User: The target is SixA, a putative phosphohistidine phosphatase from Neisseriaceae. What is its site like for this 64-residue minibinder?

Target: MQLILWRHAQAEEGDNDLARPLTTKGHKQARKMARFLQGKLSGGYHVWISEAERSRQTAAYLQHPAKVQAALNPDAAAQQVAEWLCGIASDEMVVIVGHQPWLGDLCAWLFTQTWQNNVYWSVKKGAIWWFECAQPLGSAPAQLRLMMTPAEIECSVKP

Starting binder: HDFDDDLAEALAKALDDGDIEAFIKLMNMVGADDDDDDDDESDRLYNYFIRVLIQFQQRRWQQR

Backbone model:
């Protein structure tokens, strides 16, 4: 299973958390990352987003159908997300747009095979962590193939 | 700056020992505020350390 974990880009502040849209900078971040992903995603893939508007707006730049899953919401726990992932395990690529802190906790578990982790794993806004996972999920350490941030895309194109 | 040399040595030792938690702790001490994405120096160090971690994991897979 190829698993792409994508943190939503920078979002506006607001009283209604799920309705918070992307900032102007957030839109630029999401656009750049989506173009990077489109250059790498060939063939069939699935996109899952949370109910948060910032997740929807981030994924929209892929110009690819996305499914909404409440299990990916900001309040989620990484262990519950991993259980849901086991239920949808596929040979195809899966892109998930989600939130900290459960994204970092999930990355830690995929890499180390432990939920008991004394260290915060930072996932930057708009960034992706791309894993190759054995099935069943969690049976072996996932291989981290690529990490990319919106900021690094800009740096890597400047000589 | 002797701090940067000492840090690089500590990171290499953490990976040689296979101590991923120690590696992430060191990375957090110098590289990342949780959601500060406007600090170019912090982002460069963060990205570098994660690339080192990827290379470490790939080497272990090849030795399997």
């Amino acid at each position: 299973m190829q698993l792409i974990l994508w943190r939503h880009a920078q979002a506006e502040e607001g009283d209604n958390d799920l309705a918070r849209p992307l900032t102007t900078k957030g839109h630029k971040q999401a656009r750049k990352m989506a173009r990077f992903l489109q250059g790498k995603l060939s063939g069939g893939y699935h996109v899952w987003i949370s109910e948060a508007e910032r997740s929807r707006q981030t994924a929209a730049y892929l110009q690819h159908p996305a499914k909404v899953q409440a299990a990916l919401n900001p309040d989620a726990a990484a262990q519950q997300v991993a259980e849901w992932l086991c239920g949808i395990a596929s040979d195809e690529m899966v892109v998930i747009v989600g939130h900290q802190p459960w994204l970092g906790d999930l990355c830690a578990w995929l890499f180390t095979q432990t939920w008991q982790n004394n260290v915060y794993w930072s996932v930057k806004k708009g960034a992706i962590w791309w894993f190759e996972c054995a099935q069943p999920l969690g049976s072996a350490p996932a291989q981290l193939r690529l990490m990319m941030t919106p900021a690094e895309i800009e740096c890597s194109v400047k000589p | 700056h002797d701090f940067d040399d000492d840090l690089a040595e500590a990171l290499a030792k953490a990976l040689d020992d296979g101590d991923i938690e120690a590696f992430i702790k060191l990375m957090n001490m110098v590289g990342a505020d949780d959601d500060d994405d406007d600090d170019d120096e912090s982002d460069r160090l963060y990205n570098y350390f994660i690339r080192v971690l990827i290379q470490f994991q790939q080497r272990r897979w090849q030795q399997r």

Expert: The target offers a hydrophobic patch, including F111, W121, W129 and M147, bordered by charged residues such as K124 and E152. All structures and binding outcomes here are computer predictions, not measurements.

User: What does Y46A/F49L do to the binder?

Expert: In helix 3, Y46 lies against target S122, K124 and M147 and hydrogen-bonds to the S122 backbone, while F49 has no stable partner. The pair ranks lower. No reliable pose emerges; losing the tyrosine ring is a plausible cause, though F49L may contribute.

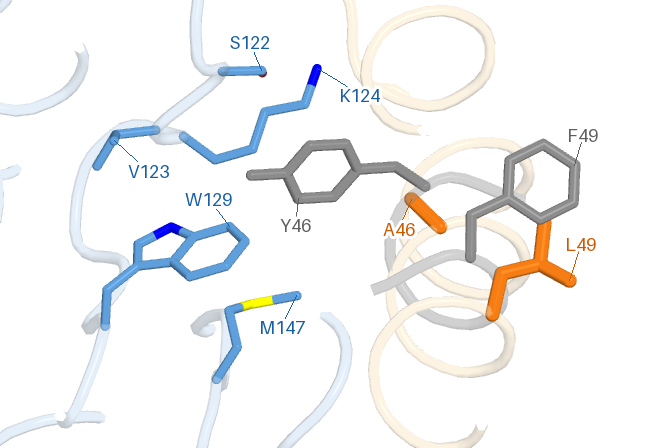
Y46A/F49L is shown with old side chains gray, new ones orange, and target residues including S122, K124 and M147 blue. These views use one predicted model apiece and draw its polar contacts as dashes; the text goes by what most predictions agree on, which may be fewer bonds.

User: And I50V/Q57M?

Expert: On the same helix, I50 touches target W129 and M147. Binder Q57 meets target F111 and Q143 and hydrogen-bonds to the A142 and L144 backbones. This round is predicted to weaken binding. The binder's placement is uncertain, but valine offers less bulk and methionine lacks glutamine's hydrogen-bonding amide.

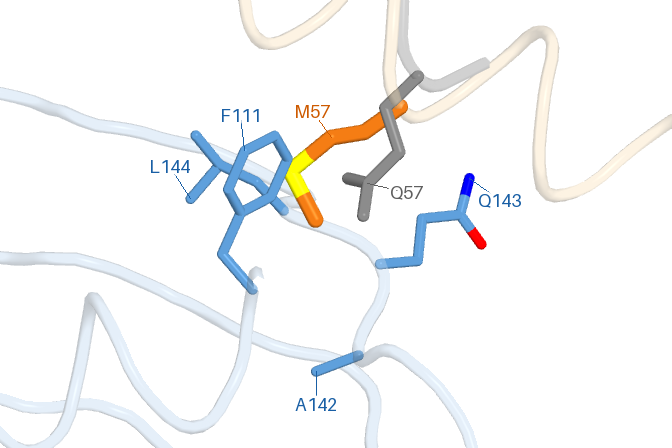
Q57M appears with target F111, A142, Q143 and L144.

User: What about M27F/N47M?

Expert: M27 in helix 2 has no lasting contact, while N47 in helix 3 touches target M147 and hydrogen-bonds to T149 and E152. The design ranks far higher and becomes the parent sequence. The pose shifts, with F27 against target W121 and S122, and M47 against target M147 and E152. Added hydrophobic packing probably helps, though neither replacement is tested alone.

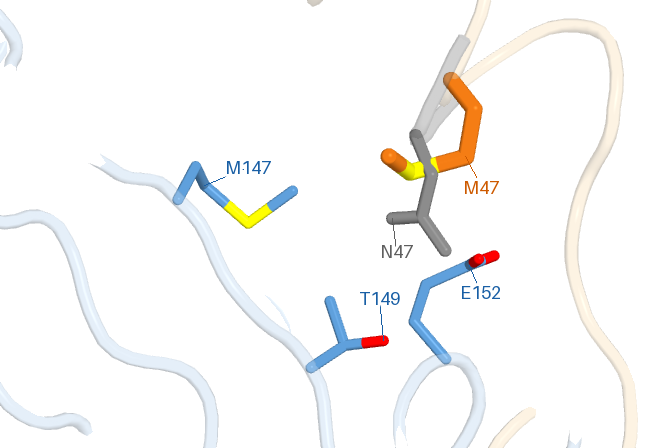
N47M appears with target M147, T149 and E152.

User: How does D33E fare?

Expert: D33 sits in the binder's acidic loop without a steady partner. The replacement is predicted to be harmless, ranking about the same, and is not kept. Glutamate finds no partner either, which may explain why.

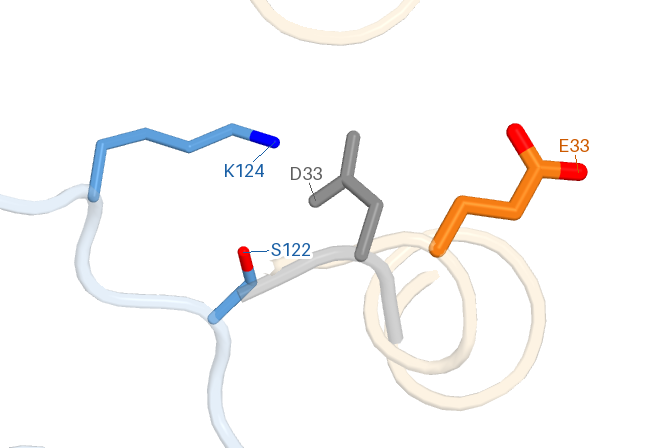
D33E is shown with target S122 and K124.

User: And D43R?

Expert: D43 in helix 3 only grazes target K124 and E152. The replacement ranks better and joins the parent sequence. R43 rests against target A151, E152 and C155 and forms a salt bridge with E152. A long, positive side chain apparently suits this acidic neighbor better than a short, negative one.

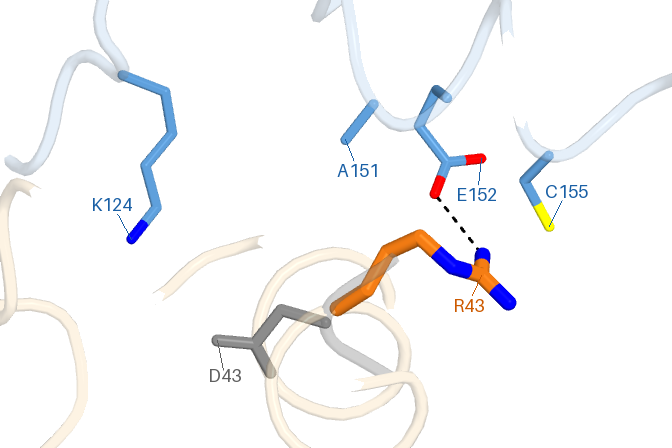
D43R appears with target K124, A151, E152 and C155.

User: What happens with I50L/L53I?

Expert: I50 contacts target W129 and M147, and L53, a helical turn away, contacts target F111, W121 and W129. The pair ranks far worse. Both positions keep their partners, but binder R43 loses its packing. Altered branching may nudge the helix, although the local contacts do not explain so large a drop.

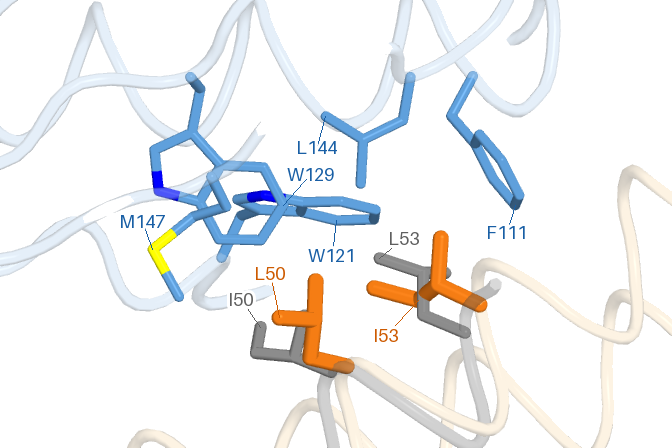
I50L/L53I is shown among target F111, W121, W129 and M147.

User: And L53V/Q57D?

Expert: L53 meets those three aromatics, while Q57 touches target F111, Q143 and L144, bonding to the L144 backbone. This round is predicted to weaken binding greatly. V53 reaches only target F111, and D57 keeps the backbone bond but loses target Q143. The shorter side chains probably cover the patch less fully.

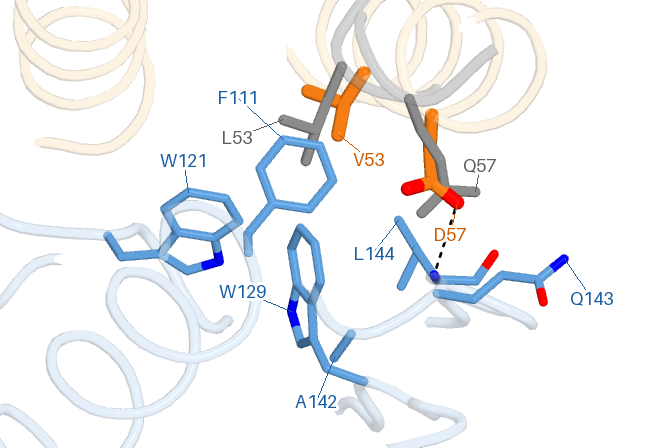
L53V/Q57D appears with target F111, W121, W129, Q143 and L144.

User: What does R43L/Y46W do?

Expert: R43 supplies the salt bridge to target E152, and Y46 the bond to target S122. The design ranks far lower. Its pose is unresolved, but leucine lacks the charge and tryptophan trades the hydroxyl for a bulkier ring, so either could be responsible.

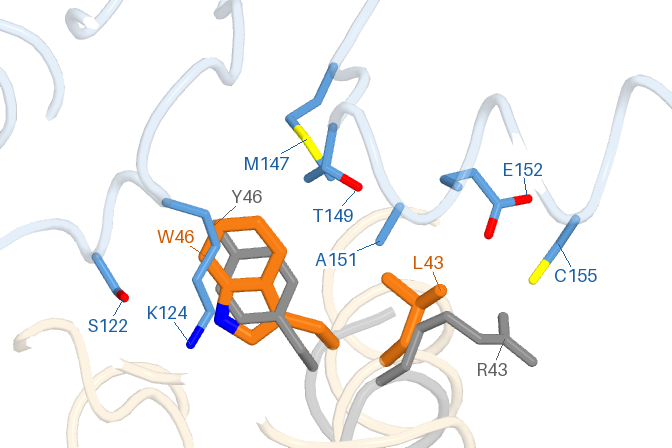
R43L/Y46W is shown with target S122, K124, M147 and E152.

User: How about I20R/L53I?

Expert: I20 in helix 2 leans on target F111, one of binder L53's three aromatic partners. The pair ranks lower. R20 touches target F111 and P141 and bonds to the F111 backbone, while I53 exchanges target W129 for L144. Binder R43 loses packing, as in the other L53I round, suggesting that this branching may disturb the helix.

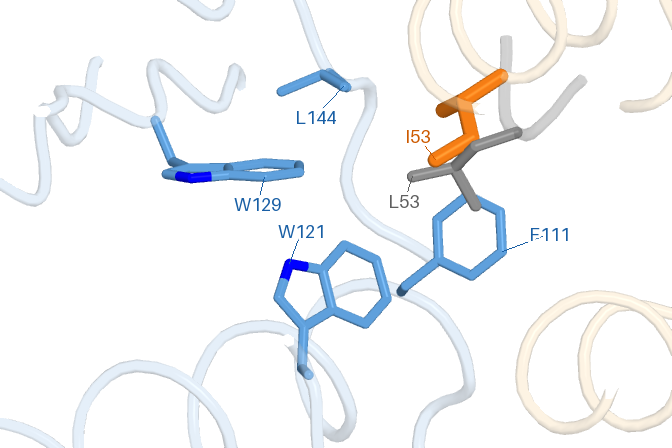
L53I appears with target F111, W121, W129 and L144.

User: And R43M/R60Q?

Expert: R43 pairs with target E152. Further along helix 3, R60 touches target P141 and hydrogen-bonds to the F111 and A142 backbones. The combination is predicted to be very harmful. M43 merely brushes the target and Q60 holds no contact, so losing both arginines' interactions is the likely cost.

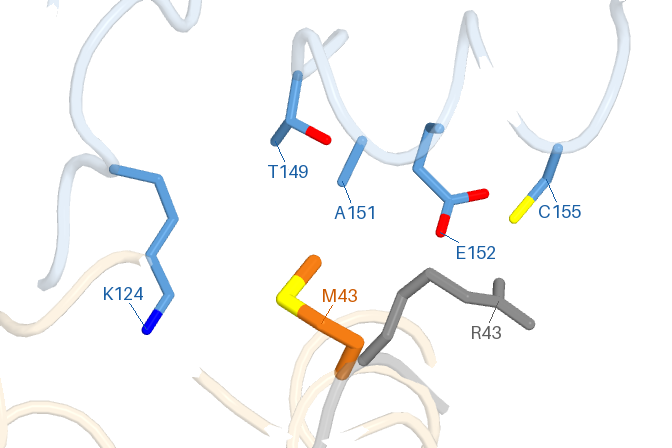
R43M is shown with target K124, T149, A151, E152 and C155.

User: What about E21Y/Y46W?

Expert: E21 in helix 2 hydrogen-bonds to target Q116, and Y46 nestles against target S122, K124 and M147. This design ranks far worse. No dependable pose is found, as in the earlier Y46W round, which casts suspicion on tryptophan without isolating it.

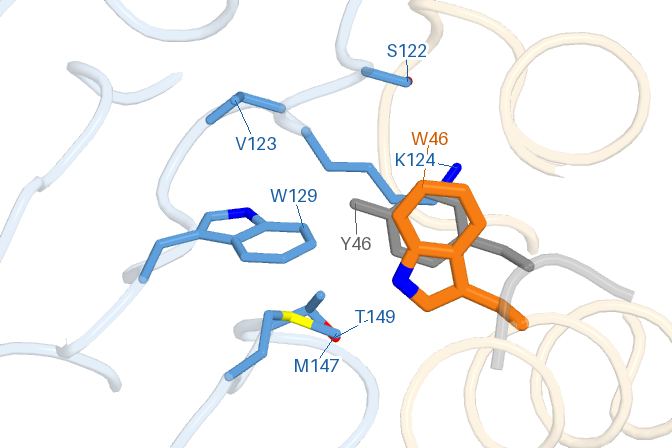
Y46W appears with target S122, K124, W129 and M147.

User: How does Y46T/M47N do?

Expert: Both old residues touch target M147, with Y46 also bonding to target S122 and M47 reaching target E152. Binding is predicted to weaken sharply. T46 only skims the target, N47 has no steady contact, and binder F27 loses its packing. The smaller polar residues probably leave this surface underfilled.

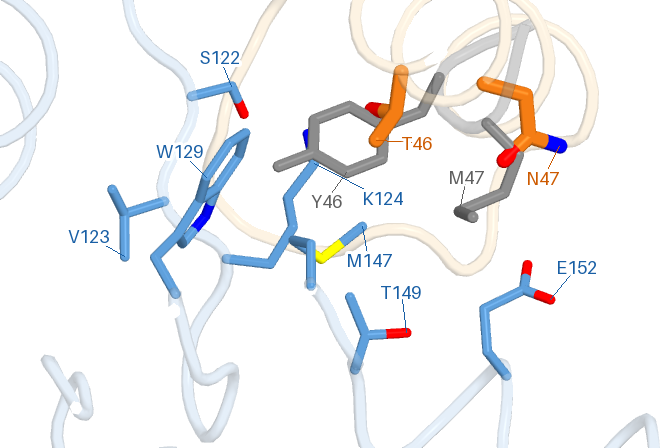
Y46T/M47N is shown with target S122, K124, M147 and E152.

User: What does D33E do in the current parent sequence?

Expert: Here D33 lightly brushes target K124. The replacement ranks worse. E33 has no stable partner; binder D38 gains a salt bridge to target K124, but binder R43 and Y46 each lose some packing. The effect seems to depend on the surrounding sequence.

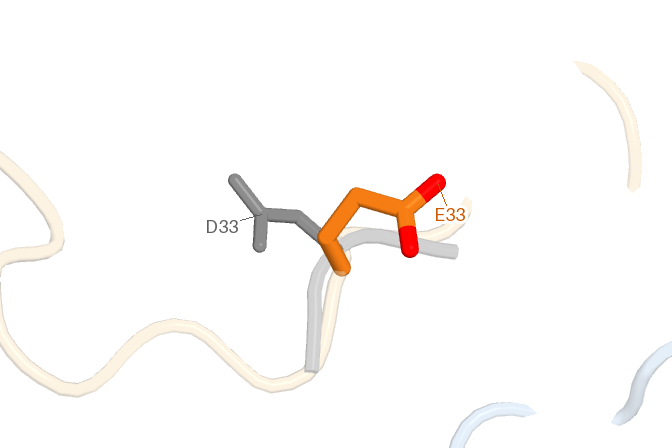
D33E is shown with no target residue near enough to draw.

User: And E21V?

Expert: E21 makes the hydrogen bond to target Q116. The replacement is predicted to be harmful. Valine makes no lasting contact, and its inability to form that bond is the likely reason.

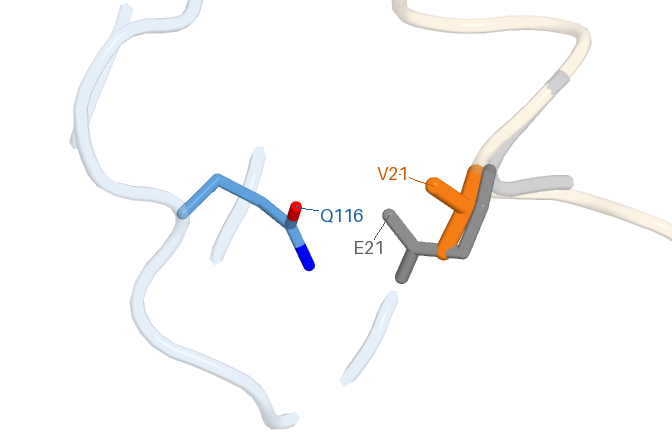
E21V appears beside target Q116.

User: What happens with I20K?

Expert: I20 rests on target F111. Lysine ranks far lower. It meets target T112 instead, and binder R60 loses its contacts with target F111 and P141. Staying on F111 may matter: arginine at binder position 20 does so in a pair that suffers less.

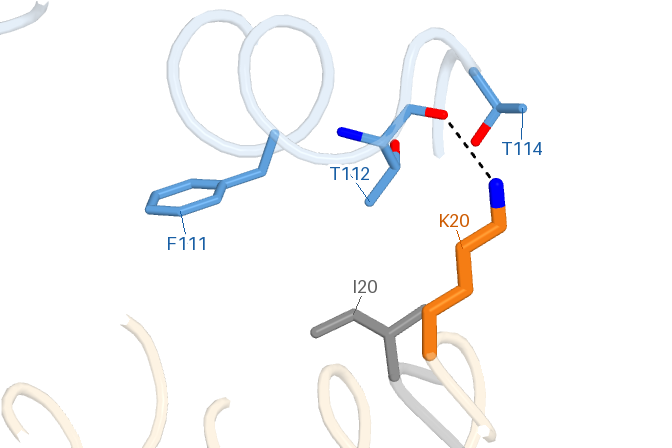
I20K is shown with target F111, T112 and T114.

User: How about E21S/M47H?

Expert: E21 bonds to target Q116, and M47 lies against target M147 and E152. The pair ranks far worse. S21 loses the bond, H47 keeps its partners, and binder I20 slips off target F111. Serine may be too short and histidine a poorer fit than flexible methionine, but their effects cannot be separated.

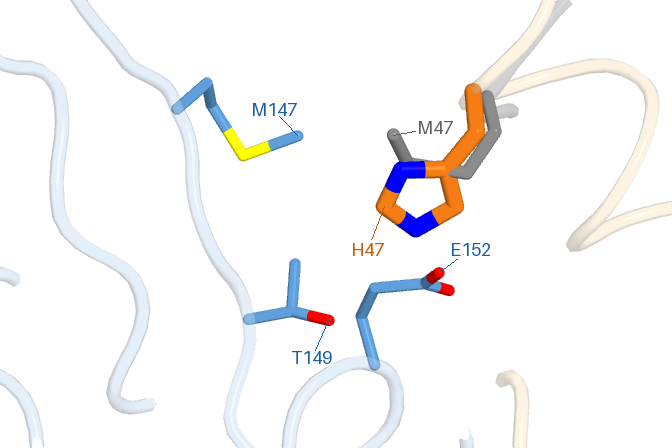
M47H appears with target M147, T149 and E152.

User: And D35A/W61R?

Expert: Loop residue D35 forms a salt bridge with target K125, while W61 in helix 3 has no regular partner. The pair is predicted to strengthen binding and is kept. The A35 backbone hydrogen-bonds to target K124, and R61 reaches target Q143. Either new contact might outweigh the lost bridge.

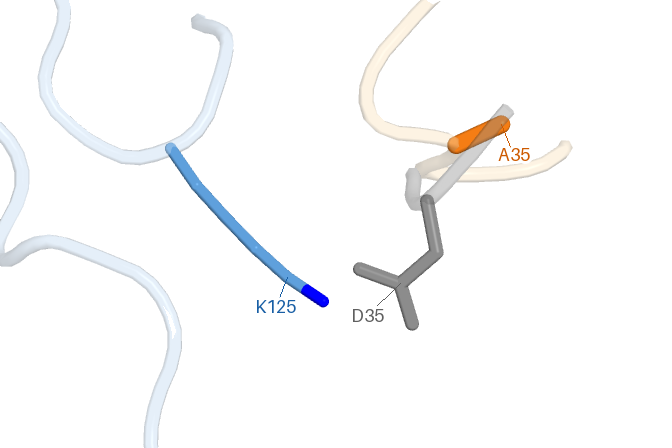
D35A is shown beside target K125.

User: Which design ranks highest overall?

Expert: The one carrying M27F/D35A/D43R/N47M/W61R ranks far better than the start and has a confidently predicted interface.

Its sequence: HDFDDDLAEALAKALDDGDIEAFIKLFNMVGADDADDDDDESRRLYMYFIRVLIQFQQRRRQQR

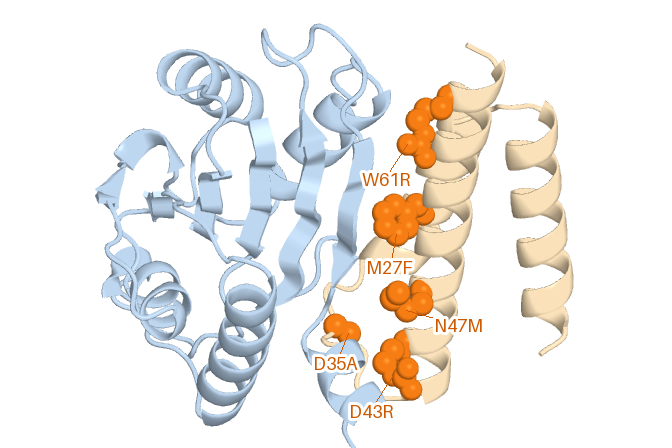
The whole complex shows the target in pale blue and the binder in pale orange, with side chains changed from the start as orange spheres.

User: What does this target want from a binder?

Expert: The predictions favor a closely fitted hydrophobic center: binder I20, F27, I50 and L53 over the target's aromatics, M47 against target M147, and Y46 providing both a ring and a bond to the target S122 backbone. Around it, they favor long polar side chains: R43 for target E152, E21 for target Q116, and Q57 and R60 for the target's backbone. The binder's acidic loop faces target R7, K25 and K124.

They disfavor lysine at binder position 20 and valine at 21. Designs that shrink or enlarge Y46, shorten or rebranch I50 and L53, or remove R43's charge also rank lower, although that evidence comes from paired replacements.